# Redesigning a nanobody against NrdH-redoxin

Our target was NrdH-redoxin from the FCB group.

Target sequence: MKKVTIYSKPDCHLCDIAKERVLNVQKRVPFELEMVDIRGTQVLFDRYCEKIPVVAIDEQEIFVYRVSEKVLEKKLQE

Starting nanobody, numbered sequentially along the chain: QVQLVESGGGLVQPGGSLRLSCAASGFSIEDYAMGWYRQAPGKQRELVARFVSDGFTFYADSVKGRFTISGDNAKNTVYLQMNSLKPEDTAVYYCNALDISDGILESLKTYWGQGTQVTVSS

A model of the two together, with the target as the first chain:
Amino acid sequence: MKKVTIYSKPDCHLCDIAKERVLNVQKRVPFELEMVDIRGTQVLFDRYCEKIPVVAIDEQEIFVYRVSEKVLEKKLQE
Amino acid sequence: QVQLVESGGGLVQPGGSLRLSCAASGFSIEDYAMGWYRQAPGKQRELVARFVSDGFTFYADSVKGRFTISGDNAKNTVYLQMNSLKPEDTAVYYCNALDISDGILESLKTYWGQGTQVTVSS
């Protein structure tokens, strides 16, 4: 089963939109969802503070800022 | 065709202010991640500020509280208001646009303006 990770933080409107879109895809395609708050470590913050949300599939970064449900669904079935 | 035209650079004393403009054509700034980068002589180009109309704004630590990025959708123009300028802010400032319509990192299309010089000197 694939794992989708959303790198985000509180008070991030784009992150909320991205999560909503990822959850919509999850209704159709099974995967594990992990939410990661980038404020959790300095390494995460340094990597992502300029670009959130970032959405990864099995730790491979695929999307930045916005998520396409169609493309996410396709990527999960590859 | 996509074009980004910067203006508003110049010579200013420390503590002064400048407002940079980036007039965009060939796309709507609402659909792109807009940004300002700067490059000082002998240094790599660095991100100064990023703006996505859906509610994302980023500022480099070196400019937080002094610089403000904003957009005017009616004029299709992005601004960088630079206050309390320091000699360390001296650089060529570049407007940048990222096509984020599908958000795919691997295939992001990016566009750059020609740059505008900002010099902060006594």

Every structure here was predicted, and each effect on binding was a computational judgement of the modelled interface, not a measurement.

## Trial 1

We began in the nanobody's CDR2 with F to R at position 58, and computed binding went down sharply. The arginine still lay against target C49 and E50 and even formed a salt bridge with E50, but binder F56 lost contact with that glutamate. Apparently the charge pair could not replace an aromatic ring.

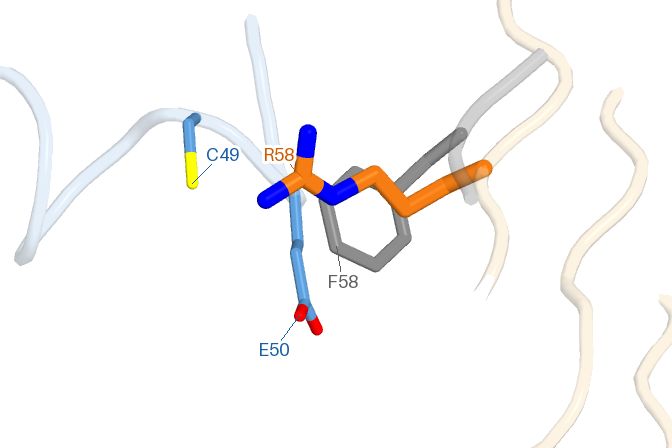
F to R at position 58, with the old side chain gray, the new one orange, and target C49 and E50 blue. In every panel, a dashed line is a polar contact in that particular model; the text counts only contacts that most of the models share.

## Trial 2

In CDR3, G to N at position 103 was predicted to destabilize the complex greatly. The glycine had made a backbone hydrogen bond with target V64. Asparagine traded it for contacts with target F63 and R66, and binder L108 left V64. A side chain here probably disturbed the backbone pairing.

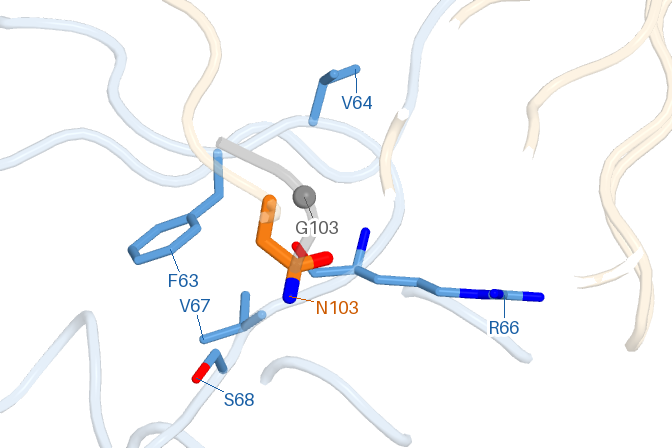
G to N at position 103, beside target F63, V64 and R66.

## Trial 3

Next came D to Y at position 54, F to Y at 58 and L to A at 105, together predicted to be strongly deleterious. Binder Y54 lost the salt bridge to target R66. Binder A105 kept its backbone bond to target I62 but no longer reached E61 or V64. Position 58 retained its contacts, so suspicion fell on the other two.

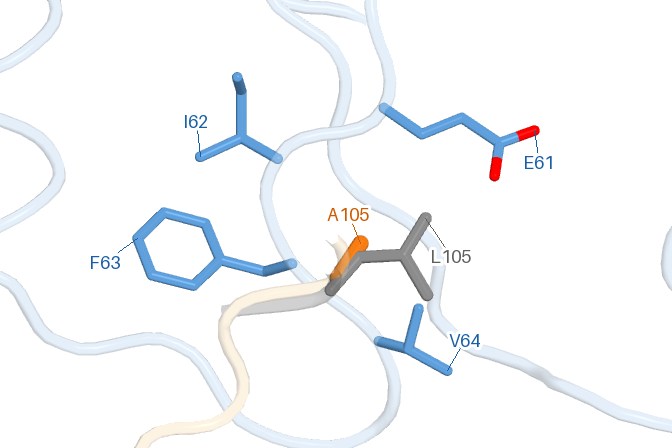
L to A at position 105, along target E61 through V64.

## Trial 4

With F to K at position 56 and F to Y at 58, computed binding plunged. No reliable pose emerged, so we could reason only from the parent sequence. There, binder F56 sat among target L14, E50, I52 and Y65, a largely hydrophobic site that probably suited a charged lysine poorly.

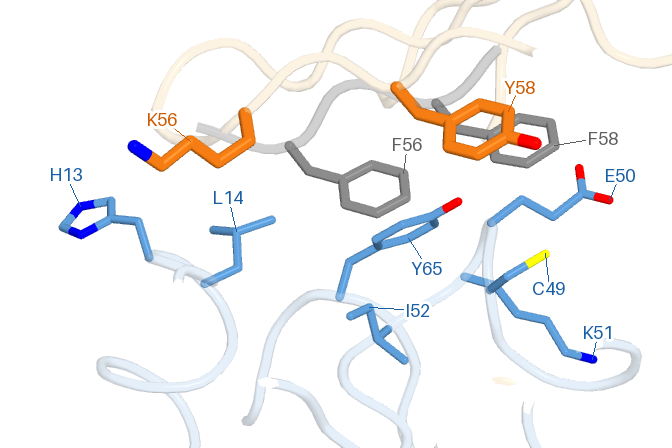
F to K at position 56 and F to Y at 58, near target L14, C49, E50, I52 and Y65.

## Trial 5

Combining V to F at position 52, F to Y at 56 and G to D at 103 was predicted to be severely destabilizing, and the nanobody's placement became uncertain. Binder V52 and F56 had shared target L14 and Y65, so enlarging both may have crowded them. The aspartate may also have upset the backbone bond to target V64.

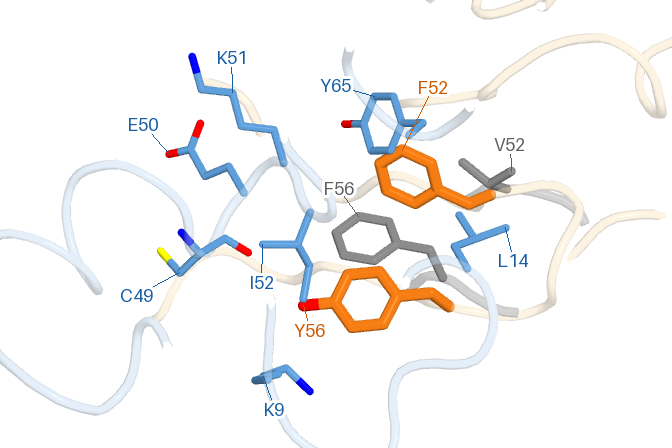
V to F at position 52 and F to Y at 56, laid onto the parent's pose near target L14, I52 and Y65.

## Trial 6

What about F to Y at position 56 with I to F at 100? Computed binding went far down. Binder Y56 hydrogen-bonded to the backbone of target C49 but gave up L14, E50 and Y65. Binder F100 still met target Y65 and R66, yet R66 lost its bonds to binder E30 and D54. One new hydrogen bond seemed poor compensation.

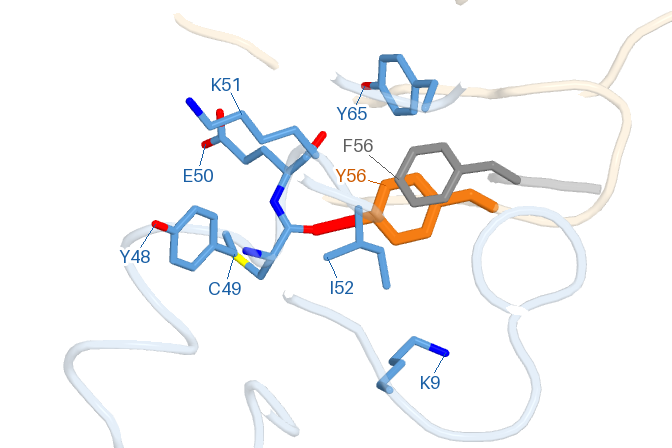
F to Y at position 56, with target C49, E50, I52 and Y65.

## Trial 7

D to T at position 54, L to F at 98 and I to L at 104 were jointly predicted to be deleterious. Binder F98 made fuller contact with target Y65, and binder L104 stayed on target F63 and V71. However, the salt bridge to target R66 disappeared, as did binder L108's contact with target V64, perhaps outweighing the added packing.

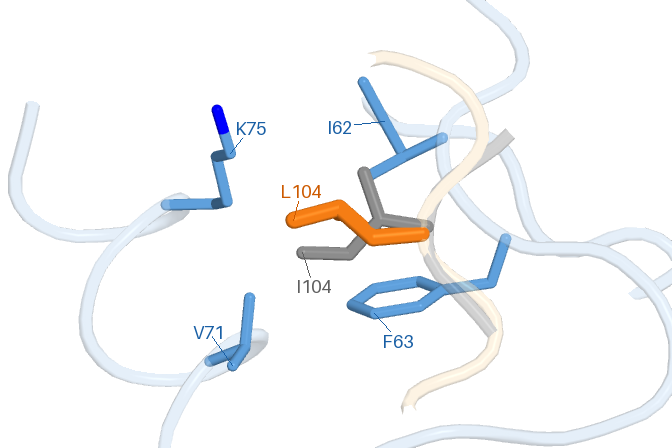
I to L at position 104, against target F63 and V71.

## Trial 8

Computed binding fell steeply after F to L at position 58, G to T at 103 and I to V at 104. Without a dependable pose, contacts could not explain why. Losing the ring on target C49 and E50 was one candidate, and putting a branched side chain where glycine had paired with target V64 was another.

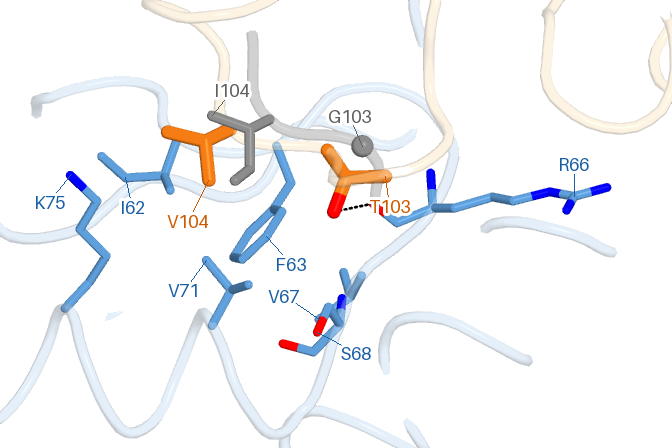
G to T at position 103 and I to V at 104, near target F63, R66 and V71.

## Trial 9

F to T at position 58, D to E at 102 and L to W at 108 were predicted to destabilize the complex badly. The pose was unresolved. Position 58 had again lost its ring, and tryptophan may have been too bulky for leucine's place on target V64.

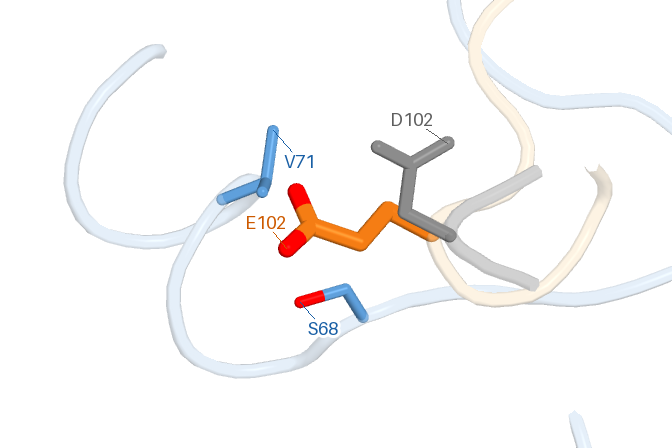
D to E at position 102, near target S68 and V71.

## Trial 10

Pairing F to L at position 58 with G to D at 103 sent computed binding far down, leaving no trustworthy pose. Both positions had already been sensitive to single changes, so losing either the ring on target C49 and E50 or the glycine beside target V64 might have sufficed.

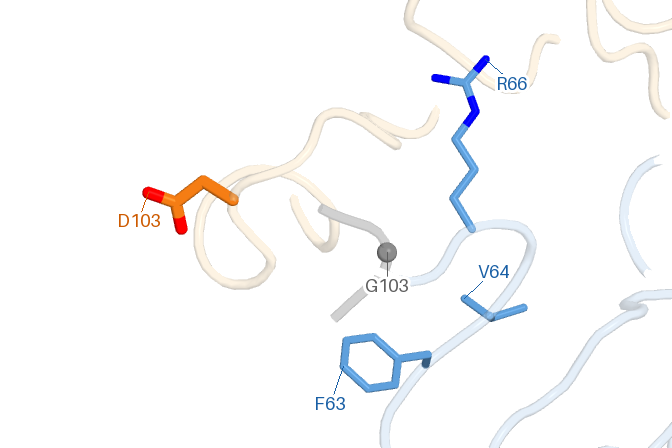
G to D at position 103, laid onto the parent's pose beside target F63, V64 and R66.

## Trial 11

For V to I at position 52, F to L at 58 and L to R at 108, the predicted effect was strongly deleterious. Binder R108 still touched target V64, but packing thinned elsewhere. On the target, L14 lost binder residue 52, C49 lost residue 58, Y65 lost binder A33, and E50 lost binder L47 and F56.

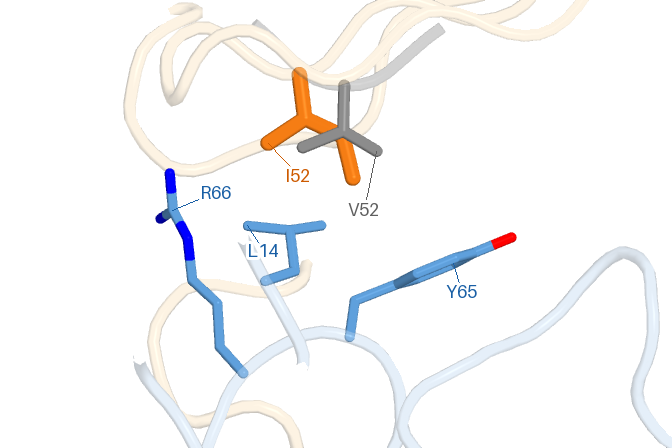
V to I at position 52, with target L14, Y65 and R66.

## Trial 12

On its own, I to V at position 104 was predicted to stabilize the complex, and this variant became the parent sequence. Valine kept the contacts with target F63 and V71, while neighbouring binder L105 gained packing against target I62 and F63. Removing one carbon may have let the loop settle closer. In hindsight, trial 8's drop probably came from its other changes.

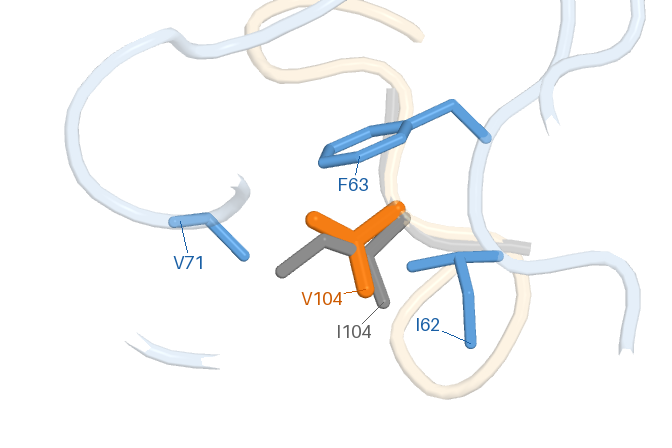
I to V at position 104, against target I62, F63 and V71.

## Trial 13

Then came I to P at position 100, V to N at 104 and E to D at 106, and computed binding dropped heavily. The nanobody could not be placed with confidence. Proline may have distorted the loop over target Y65 and R66, while polar asparagine was probably a poor partner for target F63 and V71.

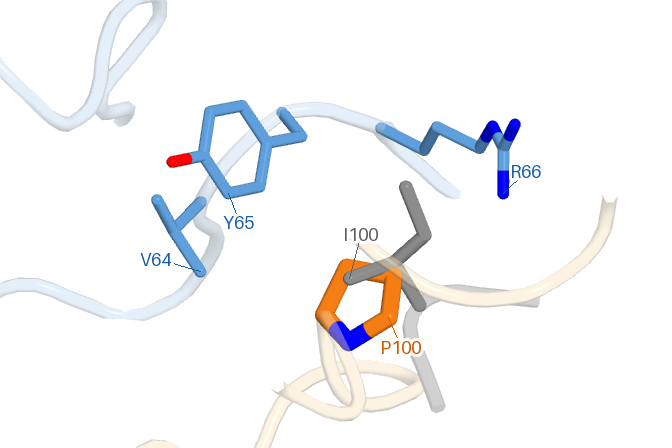
I to P at position 100, near target V64, Y65 and R66.

## Trial 14

With D to E at position 54, F to Y at 58 and S to T at 101, computed binding went up, and all three entered the parent sequence. Binder E54 kept target L14 and the R66 salt bridge, binder Y58 kept target C49 and E50, and binder T101 only grazed R66. The chemistry was conserved, and these unchanged contacts did not reveal which change helped.

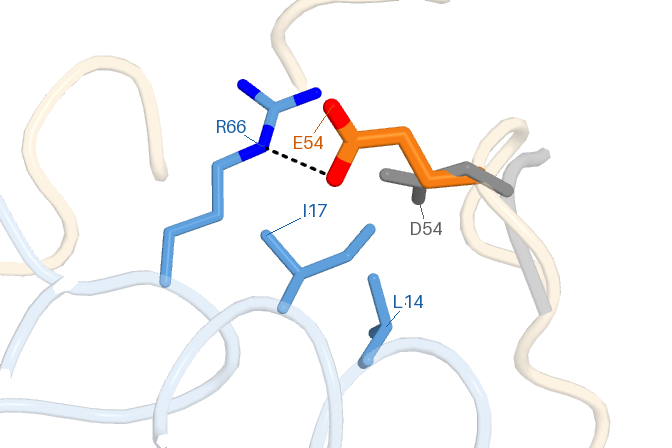
D to E at position 54, with target L14, I17 and R66.

## Trial 15

F to L at position 56, Y to P at 58 and D to S at 102 were predicted to be highly deleterious. Binder L56 touched target K9 and I52 but lost L14, E50 and Y65, and binder P58 made no lasting contact. Position 102 stayed peripheral, making the two missing rings the likelier cause.

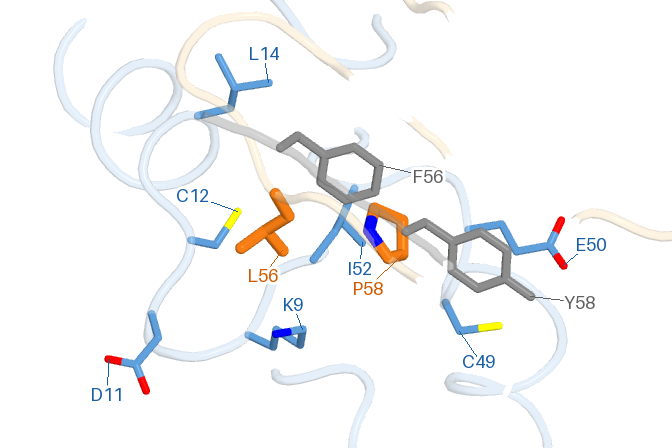
F to L at position 56 and Y to P at 58, near target K9, L14, C49, E50 and I52.

## Trial 16

S to L at position 53 and L to M at 108 were predicted to be beneficial, and both joined the parent sequence. The contacts offered no explanation: position 53 had no consistent target partner before or after, and methionine merely brushed target V64, where leucine had rested more firmly.

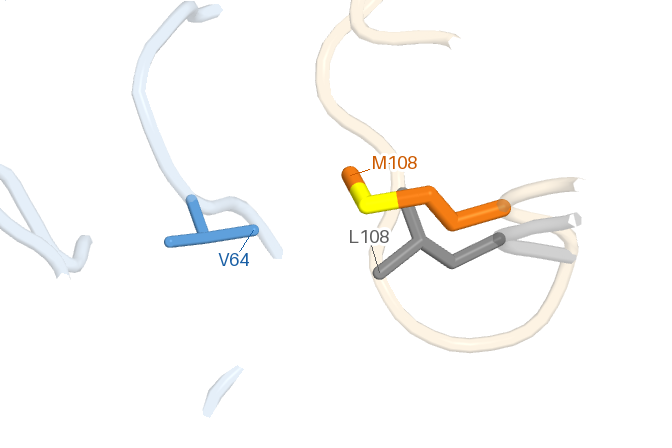
L to M at position 108, beside target V64.

## Trial 17

After G to R at position 55, F to Y at 56 and L to V at 105, computed binding went down sharply. Binder R55 hydrogen-bonded to target H13, and binder V105 added packing on target I62 and F63. But binder Y56 lost target E50, and binder E54 lost both target L14 and the R66 salt bridge. Those established contacts seemingly mattered more than the new ones.

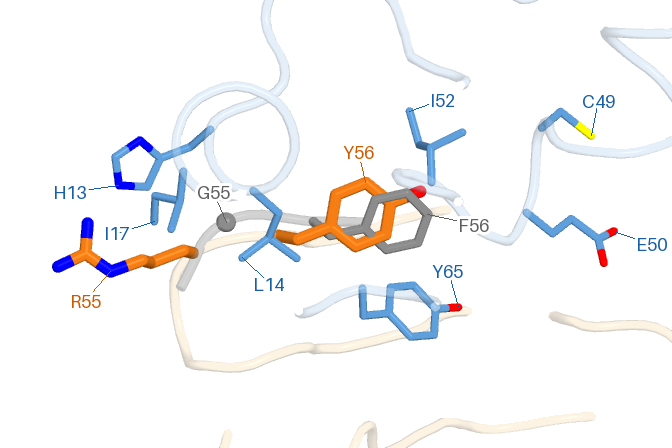
G to R at position 55 and F to Y at 56, near target H13, L14, E50, I52 and Y65.

## What the target wanted

The best design came from trial 16, with computed binding far above the start. It carried S to L at position 53, D to E at 54, F to Y at 58, S to T at 101, I to V at 104 and L to M at 108.

Final sequence: QVQLVESGGGLVQPGGSLRLSCAASGFSIEDYAMGWYRQAPGKQRELVARFVLEGFTYYADSVKGRFTISGDNAKNTVYLQMNSLKPEDTAVYYCNALDITDGVLESMKTYWGQGTQVTVSS

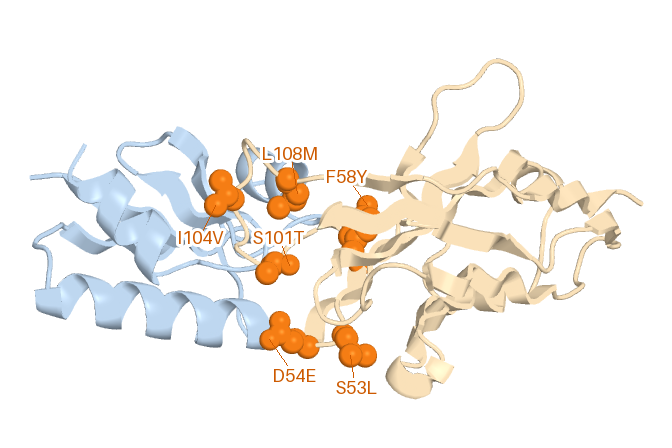
The final complex, with the target pale blue, the binder pale orange and the changed side chains as orange spheres.

So what did the predictions favor? In CDR2, they favored F56 among target L14, E50, I52 and Y65, with compact V52 alongside, an aromatic residue at 58 over target C49 and E50, and an acid at 54 facing target R66. In the final model, CDR1 residues E30 and D31 also engaged that arginine.

In CDR3, they favored I100 on target Y65 and R66, a small hydrophobic valine at 104 against target F63 and V71, and backbone bonds from binder D102, G103 and L105 to target S68, V64 and I62, respectively.

They argued against giving position 103 a side chain or removing the ring at 58. Replacing F56, even with tyrosine, or dropping the charge at 54 also looked worth avoiding, though both were tried only alongside other changes.